# A nanobody on the surface of a DUF4258 protein

The surface this nanobody covers on its target, a bacterial DUF4258 domain-containing protein, is chemically varied. An acidic strand runs into a loop, neighbouring strands offer nonpolar and aromatic side chains, and a helix and the C-terminal tail supply arginines.

Target sequence: MTINDIQSKIKSKQYSFSDHAVKRMIKRAIYRHEVEDAINQGEIIEEYPDDKYSPSCLIYGKTSKGRDLHVQVSVPPTTVIITAYEPDPKEWLNCKIRR

Starting nanobody: EVQLVESGGGLVQPGGSLRLSCAASGFTDSKYNMYWVRQAPGKGLEWVATIRGIDGLAYYVDSVKGRFTISRDNAKKSLYLQMNSLRAEDTAVYYCARRRPGYGYNSGGGGDYPYRGQGTLVTVSS

Backbone model:
Amino acid sequence: MTINDIQSKIKSKQYSFSDHAVKRMIKRAIYRHEVEDAINQGEIIEEYPDDKYSPSCLIYGKTSKGRDLHVQVSVPPTTVIITAYEPDPKEWLNCKIRR
Amino acid sequence: EVQLVESGGGLVQPGGSLRLSCAASGFTDSKYNMYWVRQAPGKGLEWVATIRGIDGLAYYVDSVKGRFTISRDNAKKSLYLQMNSLRAEDTAVYYCARRRPGYGYNSGGGGDYPYRGQGTLVTVSS
């Protein structure tokens, strides 16, 4: 799965949010358009091919207002936003490298 | 199930070198990030190095930059840490490790390194 494949699904609205993602986004005041911005301007920084429920990846991107987000996205057969959060700089070097 | 087994530790004089190895099994894709972490006597775990699965780039804690090199051999499912110019403060048990995926983490980081082996002891002393 490439970043372009995921971005295509986002732009064509062929994706959904998991219940977990919605709960996290409400708690963290992260809006749908911010997730879409971050993915559309983002890059895959980690892949999880053996994820227990389905293959997934982690995308880093910025919103239009400069907010740094991580978005975890499942991949085929469906594209689902699993979670979203602001990366903690104590845990991430430059938002991309997990310490 | 994920299994990680470290080897190659030993006693070495300051300025010496060691090469640590890690045999990995129980996961199907070399796209996972892999880590070396260490625990000095009486201390907590310290992150030492990451090699990213997606691009193979390596990152290090400042105290080991220029002295240590992380590498992997995907065909052998092995991870390595070449340690040069060793110092007394490098004395620790060294673990190869893998983190949980981002799924389920608060703030993108989480607890410790849940996937690690039993470790290999490196002692640097004259």

All structures and binding changes here are computed from predicted interfaces, not measured. Residues are numbered sequentially along each chain, without an antibody numbering scheme. Each mutant carries one swap and is compared with the current lead, the best design up to that point.

## The binding loops and the target's strands

Binder Y32, in CDR1, lies against target Y48, P49 and D50 and hydrogen-bonds to the D50 backbone. With Y32->L included, the binder is predicted to track the starting design closely. Leucine only grazes target E47 and P49, and the hydrogen bond disappears. New contacts elsewhere, including binder I54 against target I45, may compensate. The start remains the current lead.

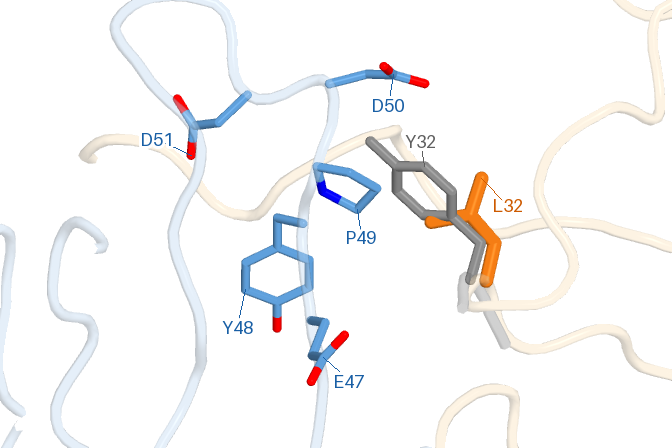
Y32->L near target Y48, P49 and D50, with the old side chain in gray, the new one in orange and target residues in blue. These views use one predicted model apiece and draw its polar contacts as dashes; some don't hold up in repeat predictions, and the text doesn't count them.

Y105->G removes a CDR3 ring that has no lasting contact with the target. The swap registers as possibly neutral for predicted affinity and is not kept. Glycine finds no partner either, which suggests that this side chain contributes little to recognition.

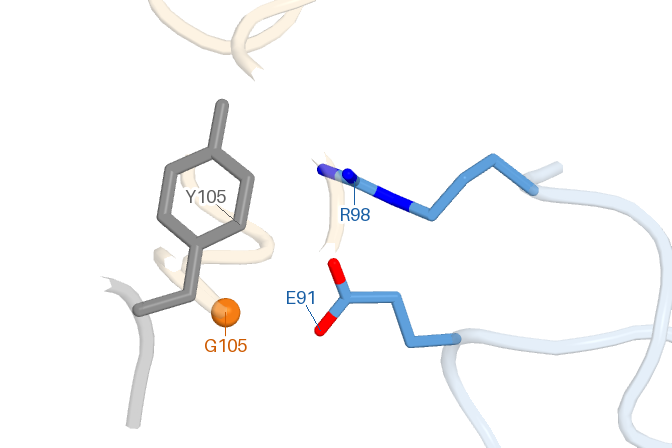
Y105->G, shown with target E91 and R98.

R52->F replaces a CDR2 arginine that rests on target I97. On evaluation, this mutant is predicted to bind far more weakly than the current lead. No reliable bound arrangement emerges, so its contacts cannot be read. A rigid ring may fit poorly where a flexible, charged chain lay, and arginine stays.

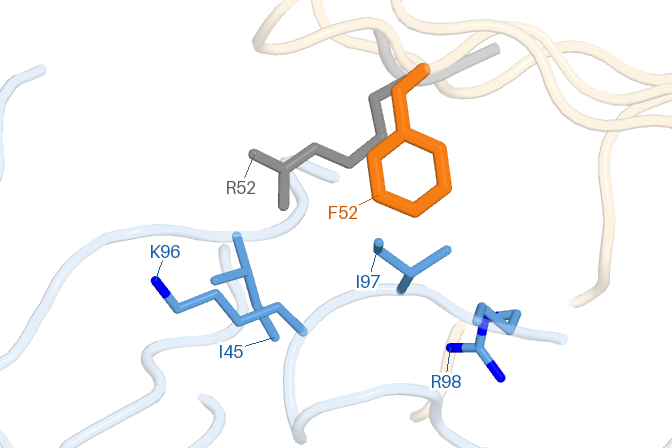
R52->F, shown with target I45, K96 and I97.

N33->Y enlarges a CDR1 residue that touches target E46 and hydrogen-bonds to it. Introduced into this binder, the swap is a severe setback for predicted binding and is dropped. The mutant cannot be placed on the target with confidence. One plausible reading is that the site has room for a small amide but not for a phenol ring.

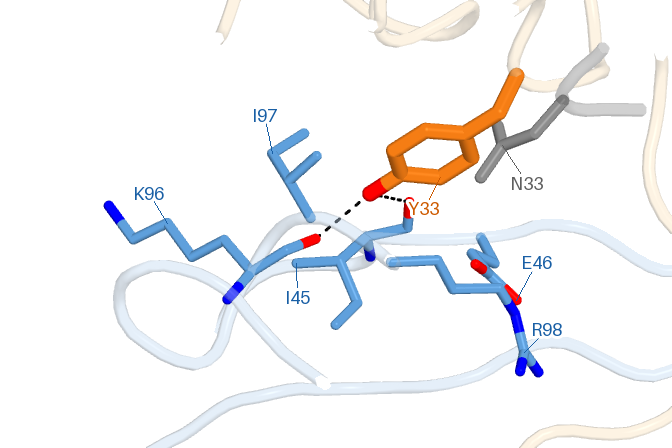
N33->Y, shown with target I45, E46 and I97.

## CDR3 between the helix and the tail

G102->P alters a CDR3 glycine that only brushes target Y48, Q72, T83 and R98. The computed verdict is improved binding, and this mutant becomes the current lead. Proline settles against target Y48, L58 and Y85. Binder N33 gains a hydrogen bond to the target I45 backbone, binder Y35 to target E46, and the binder R100 backbone to target R98, although binder K31 loses its salt bridge to target E47. The ring probably fills a nonpolar recess that glycine leaves open, and it may also stiffen the loop.

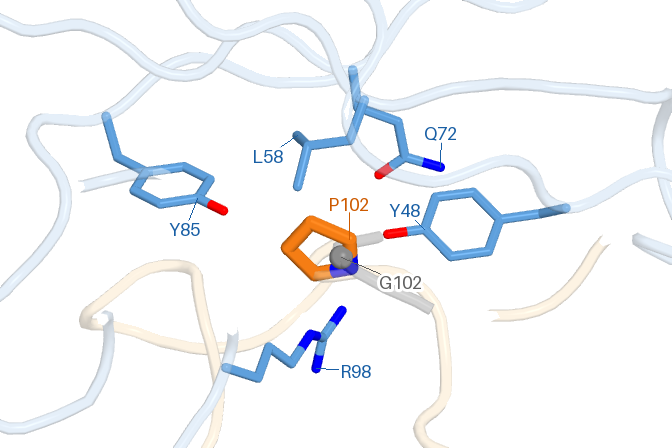
G102->P among target Y48, L58 and Y85.

Binder N106 hydrogen-bonds to the target helix, reaching R24 with its side chain and R28 with its backbone. Carrying N106->R, the binder is expected to stay level with the current lead. The backbone bond survives while the bond to R24 goes, so the amide appears dispensable. The swap is not carried forward.

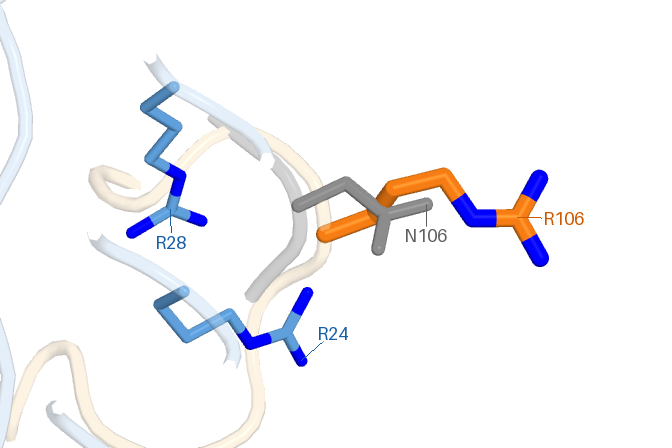
N106->R beside target R24 and R28.

G104->E puts an acid where the binder lightly touches target H20 and R24. The prediction points to possibly no effect on affinity, and glycine stays. Glutamate finds no stable partner, though the backbone of binder Y105 gains a hydrogen bond to target R24. Having basic residues in the vicinity does not seem enough to make an acid useful.

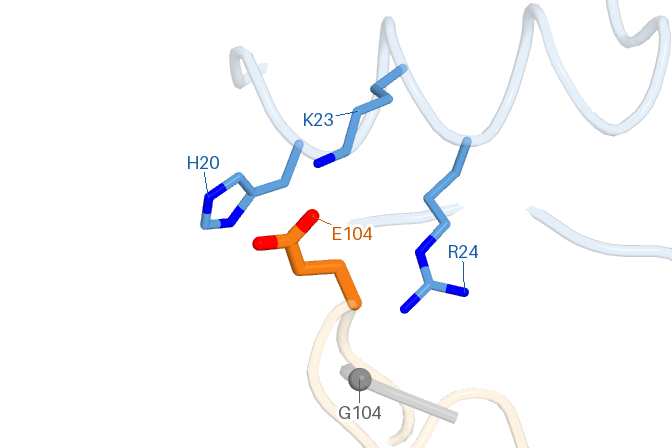
G104->E, shown with target H20, K23 and R24.

R99->M removes a binder arginine that lies against target R98, despite their like charges, and hydrogen-bonds to the backbone of target R99. As modelled, the mutant binds about as strongly as the current lead, which stands. Methionine keeps the packing but loses the hydrogen bond, and backbone bonds from binder N106 and G109 also go. Relief of repulsion may roughly offset these losses.

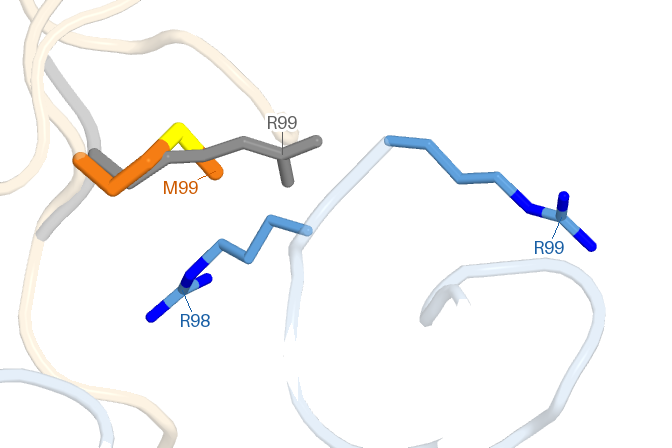
Binder R99->M beside target R98 and R99.

S107->Y enlarges a CDR3 serine in slight contact with target R28, Y85 and E91. In this binder the swap is neutral for predicted binding and is set aside. Tyrosine merely skims target R28, Y85 and E86, so its added surface probably remains mostly in solvent.

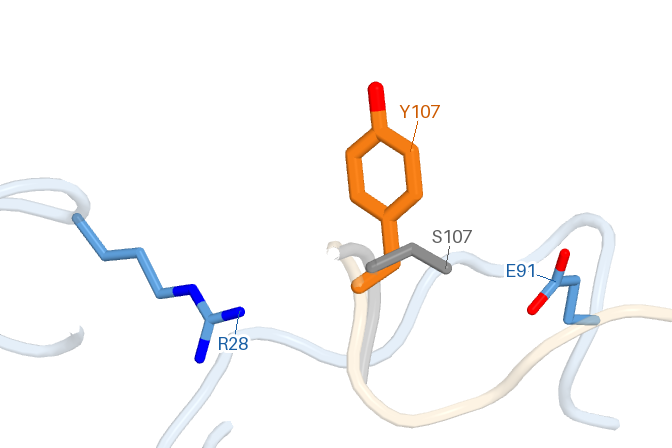
S107->Y near target R28 and E91.

## CDR1 and CDR2 along the acidic strand and loop

N33->I replaces the binder asparagine that now hydrogen-bonds to the target I45 backbone. The predicted verdict is sharply reduced binding, and asparagine stays. Isoleucine touches target E46 but cannot supply that bond, and binder T28 loses its hydrogen bonds to target D50. Together with the tyrosine mutant, this suggests that position 33 needs a compact polar group, and that a misfit can disturb the rest of CDR1.

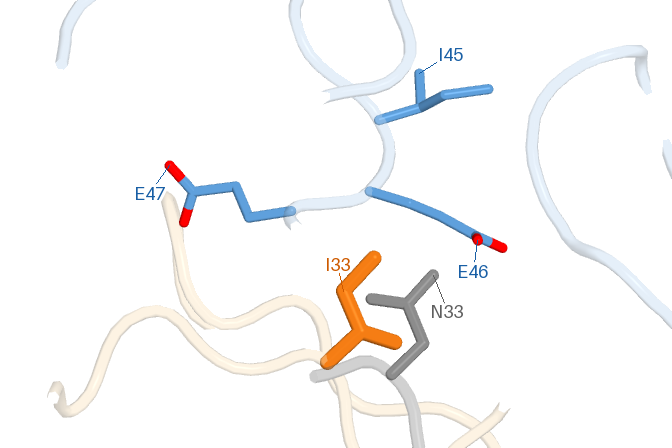
N33->I beside target I45, E46 and E47.

Binder T28 hydrogen-bonds to target D50 through both its backbone and its hydroxyl. As long as T28->R is present, the binder is expected to underperform the current lead. Arginine forms a salt bridge with D50, but the threonine's bonds vanish, as does the bond from binder N33 to target I45. A close, directed grip seems worth more here than a charge pair on a long, flexible chain, and threonine is retained.

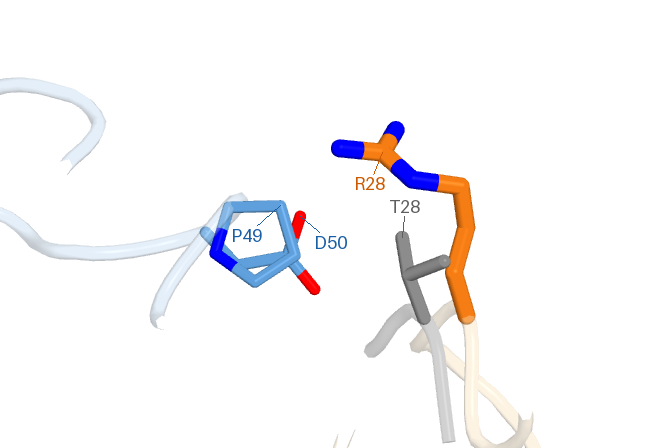
Binder T28->R beside target P49 and D50.

Y32->I changes the binder tyrosine that covers target Y48, P49 and D50 and bonds to the D50 backbone. The calculation flags a possible loss of affinity, so the swap is left behind. Isoleucine holds only P49. Binder R98 gains a salt bridge to target D50, but binder T28 loses its bonds to that residue. Since leucine is tolerated in the starting design, loss of the ring is an incomplete explanation, and isoleucine's branching near the backbone may unsettle the loop.

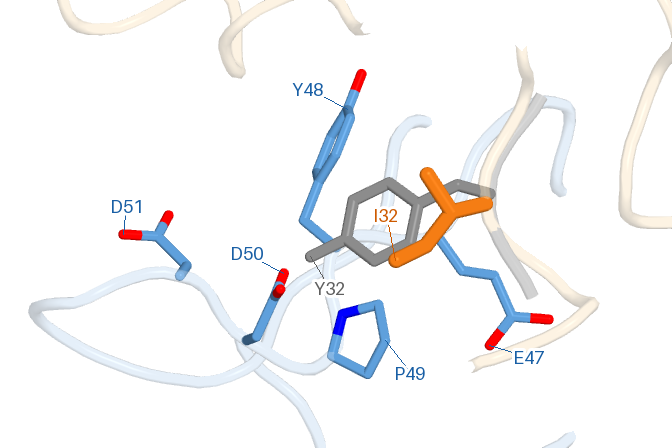
Y32->I near target Y48, P49 and D50.

R52->I shortens the binder arginine that, in the current lead, rests on target I97 and forms a salt bridge with target E43. This mutant is computed to bind more weakly and is not kept. Isoleucine preserves the I97 contact, but the salt bridge goes, along with the hydrogen bonds from binder N33 and Y35 to the target strand. Both nonpolar replacements fare poorly, suggesting that arginine's charge or reach matters beyond its packing.

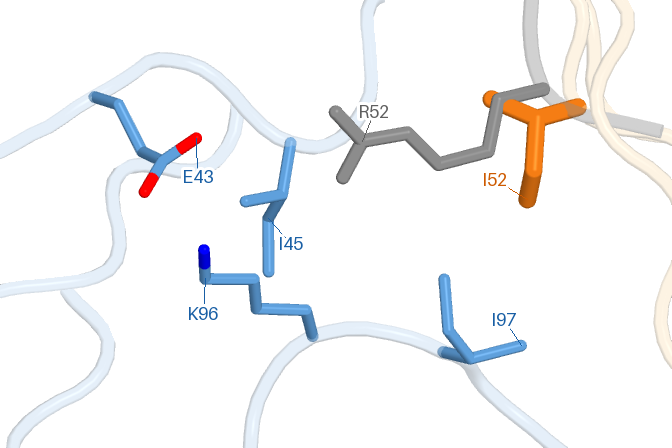
R52->I, shown with target E43, I45 and I97.

K31->Y replaces a CDR1 lysine lying against target P49. Placed in the current lead, the swap is a setback for modelled binding, and lysine stays. Tyrosine gives up P49 for a glancing contact with target E47, and binder T28 loses its side-chain bond to target D50. Gains elsewhere, such as binder Y103 against target Y53, apparently do not cover the cost.

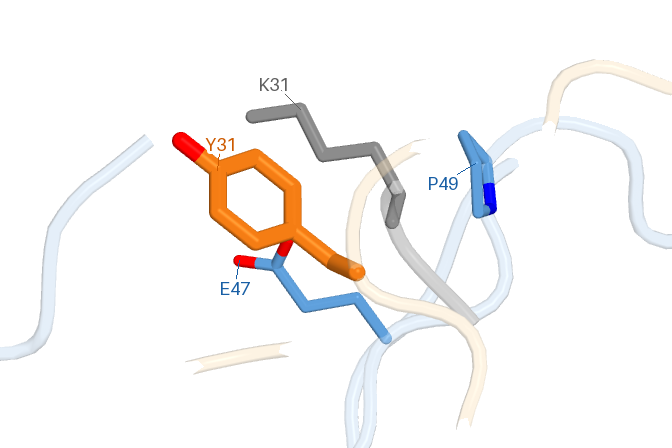
K31->Y near target E47 and P49.

I54->V trims a CDR2 residue that just reaches target I44 and E47. The modelled verdict is essentially unchanged binding. Valine sits more snugly against both residues, yet that brings no clear benefit, so either branched side chain seems to serve. The current lead keeps isoleucine.

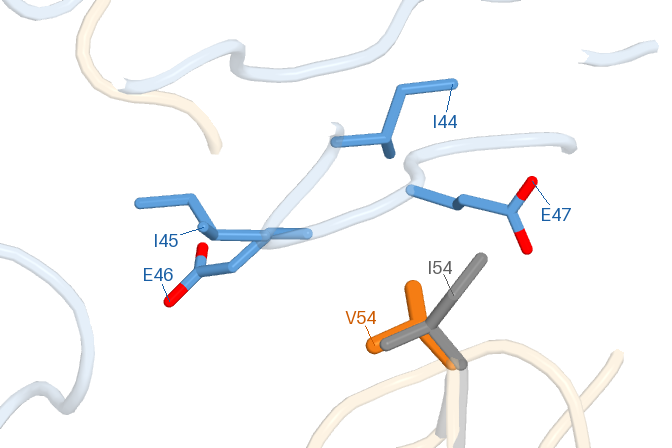
I54->V beside target I44 and E47.

## CDR3 and CDR1 around the target's loops

Binder G104 makes only faint contact with target H20 and R24. With G104->D in place, the binder is predicted to keep pace with the current lead. Aspartate grazes target K52 without forming a salt bridge, and binder N106 loses its backbone bond to target R28. Like glutamate, it seems to find no useful partner, and it is not adopted.

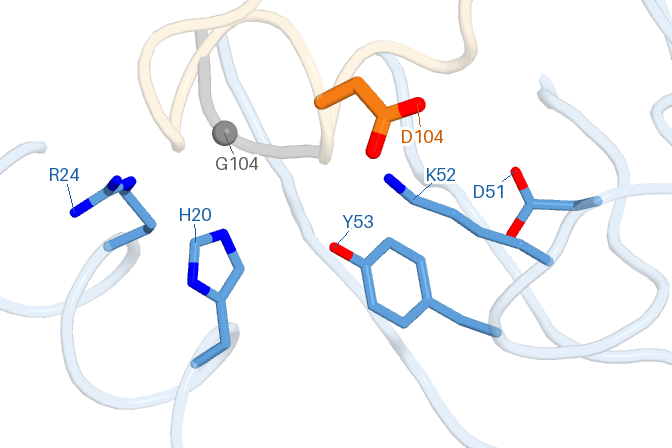
G104->D, shown with target H20, R24 and K52.

R100->D reverses the charge of a CDR3 residue whose backbone hydrogen-bonds to target R98. The prediction signals a possible affinity gain, and the mutant becomes the current lead, with P102 retained. Aspartate makes the same backbone bond and no new contact of its own. Elsewhere, binder W47 meets target L93, binder P101 meets target Q72, and binder P102 trades target Y48 for R98, while hydrogen bonds from binder N33 and Y103 lapse. These contacts do not clearly explain the result, though less positive charge near the target's basic tail may help.

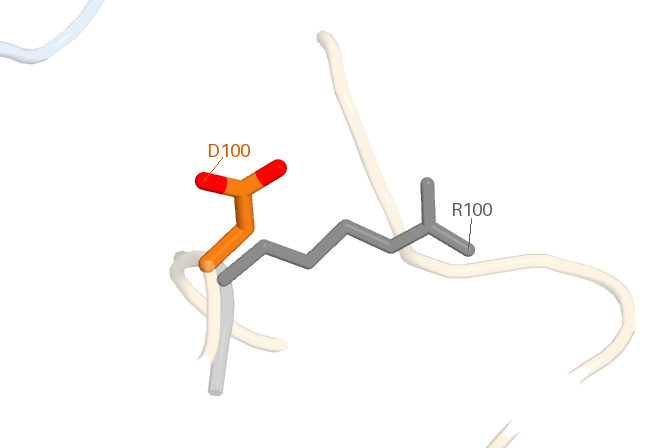
R100->D, with no target residue close enough to be drawn.

G104->Y puts a ring on the binder glycine that now brushes target H20, Q72 and T83. On evaluation, the mutant is predicted to bind more strongly than the current lead and takes its place. Tyrosine lies against target D51 and hydrogen-bonds to it. Binder N33 regains its bond to the target I45 backbone, although binder D100 now sits near the like charge of target D51. Tyrosine probably succeeds by offering both a broad surface and a hydrogen-bond donor to an aspartate that would repel either of the acids tried here.

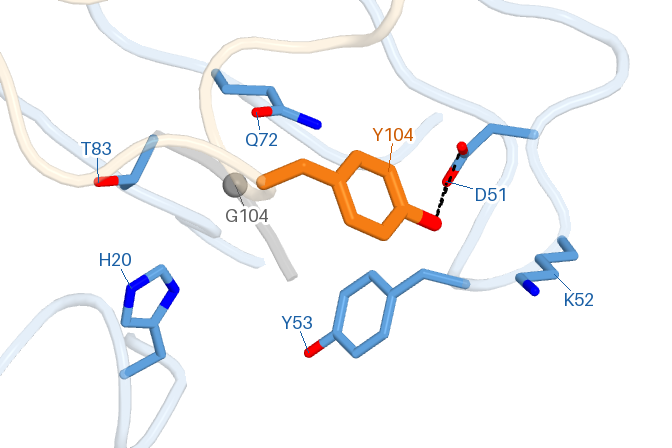
G104->Y among target H20, D51, Q72 and T83.

F27->H makes a CDR1 ring more polar at a position that only skims target D50. Introduced here, the swap sets predicted binding back and is not kept. Histidine touches D50 just as lightly, but binder T28 loses its bonds to D50 and binder N33 its bond to target I45, even as binder K31 pairs with target E47. Phenylalanine may act indirectly, supporting the shape of CDR1.

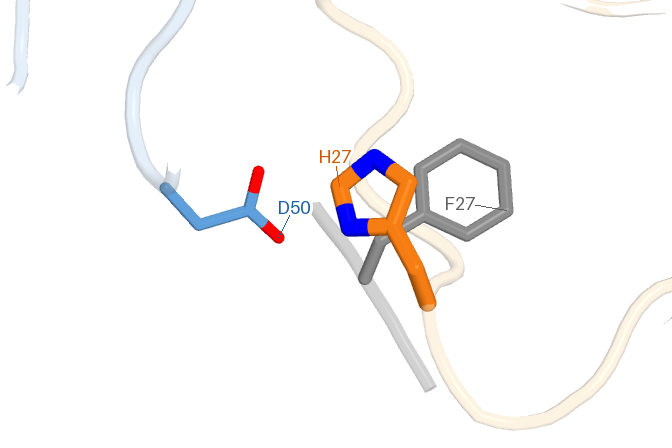
F27->H near target D50.

## The interface as a whole

The best design combines G102->P, R100->D and G104->Y, all in CDR3. It is predicted to bind far better than the start, and its interface is modelled with confidence.

Final nanobody: EVQLVESGGGLVQPGGSLRLSCAASGFTDSKYNMYWVRQAPGKGLEWVATIRGIDGLAYYVDSVKGRFTISRDNAKKSLYLQMNSLRAEDTAVYYCARRDPPYYYNSGGGGDYPYRGQGTLVTVSS

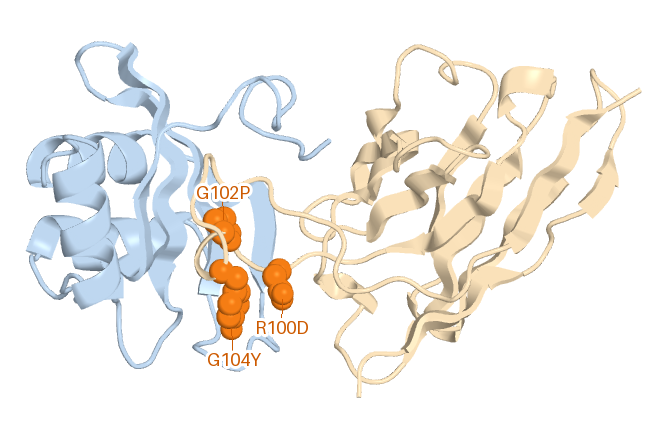
The whole final complex, with the target in pale blue, the binder in pale orange and the side chains that differ from the start as orange spheres.

In CDR3, the predictions favor proline at 102 against target Y48, L58 and Y85, tyrosine at 104 to engage target D51, and aspartate over arginine at 100. Binder Y103 also lies against target H20, Y53 and I82, though no swap tests it. Binder positions 99, 105, 106 and 107 tolerate the replacements tried, as does 54 in CDR2, and an acid at 104 adds nothing.

Along the acidic strand and loop, the predictions favor small polar binder residues: T28 to hold target D50, and N33 to meet the target I45 backbone. Around them, they favor keeping binder F27 as a likely loop support, K31 and Y32 against target P49, and a long, basic R52 over target I97. The changes to avoid are bulky or nonpolar side chains at 33, nonpolar ones at 52, histidine at 27, arginine at 28, tyrosine at 31 and isoleucine at 32. Every mutant seen to lose a hydrogen bond between binder T28 and target D50 is predicted to bind more weakly, so the favored design fills out the CDR3 contacts while leaving that CDR1 geometry intact.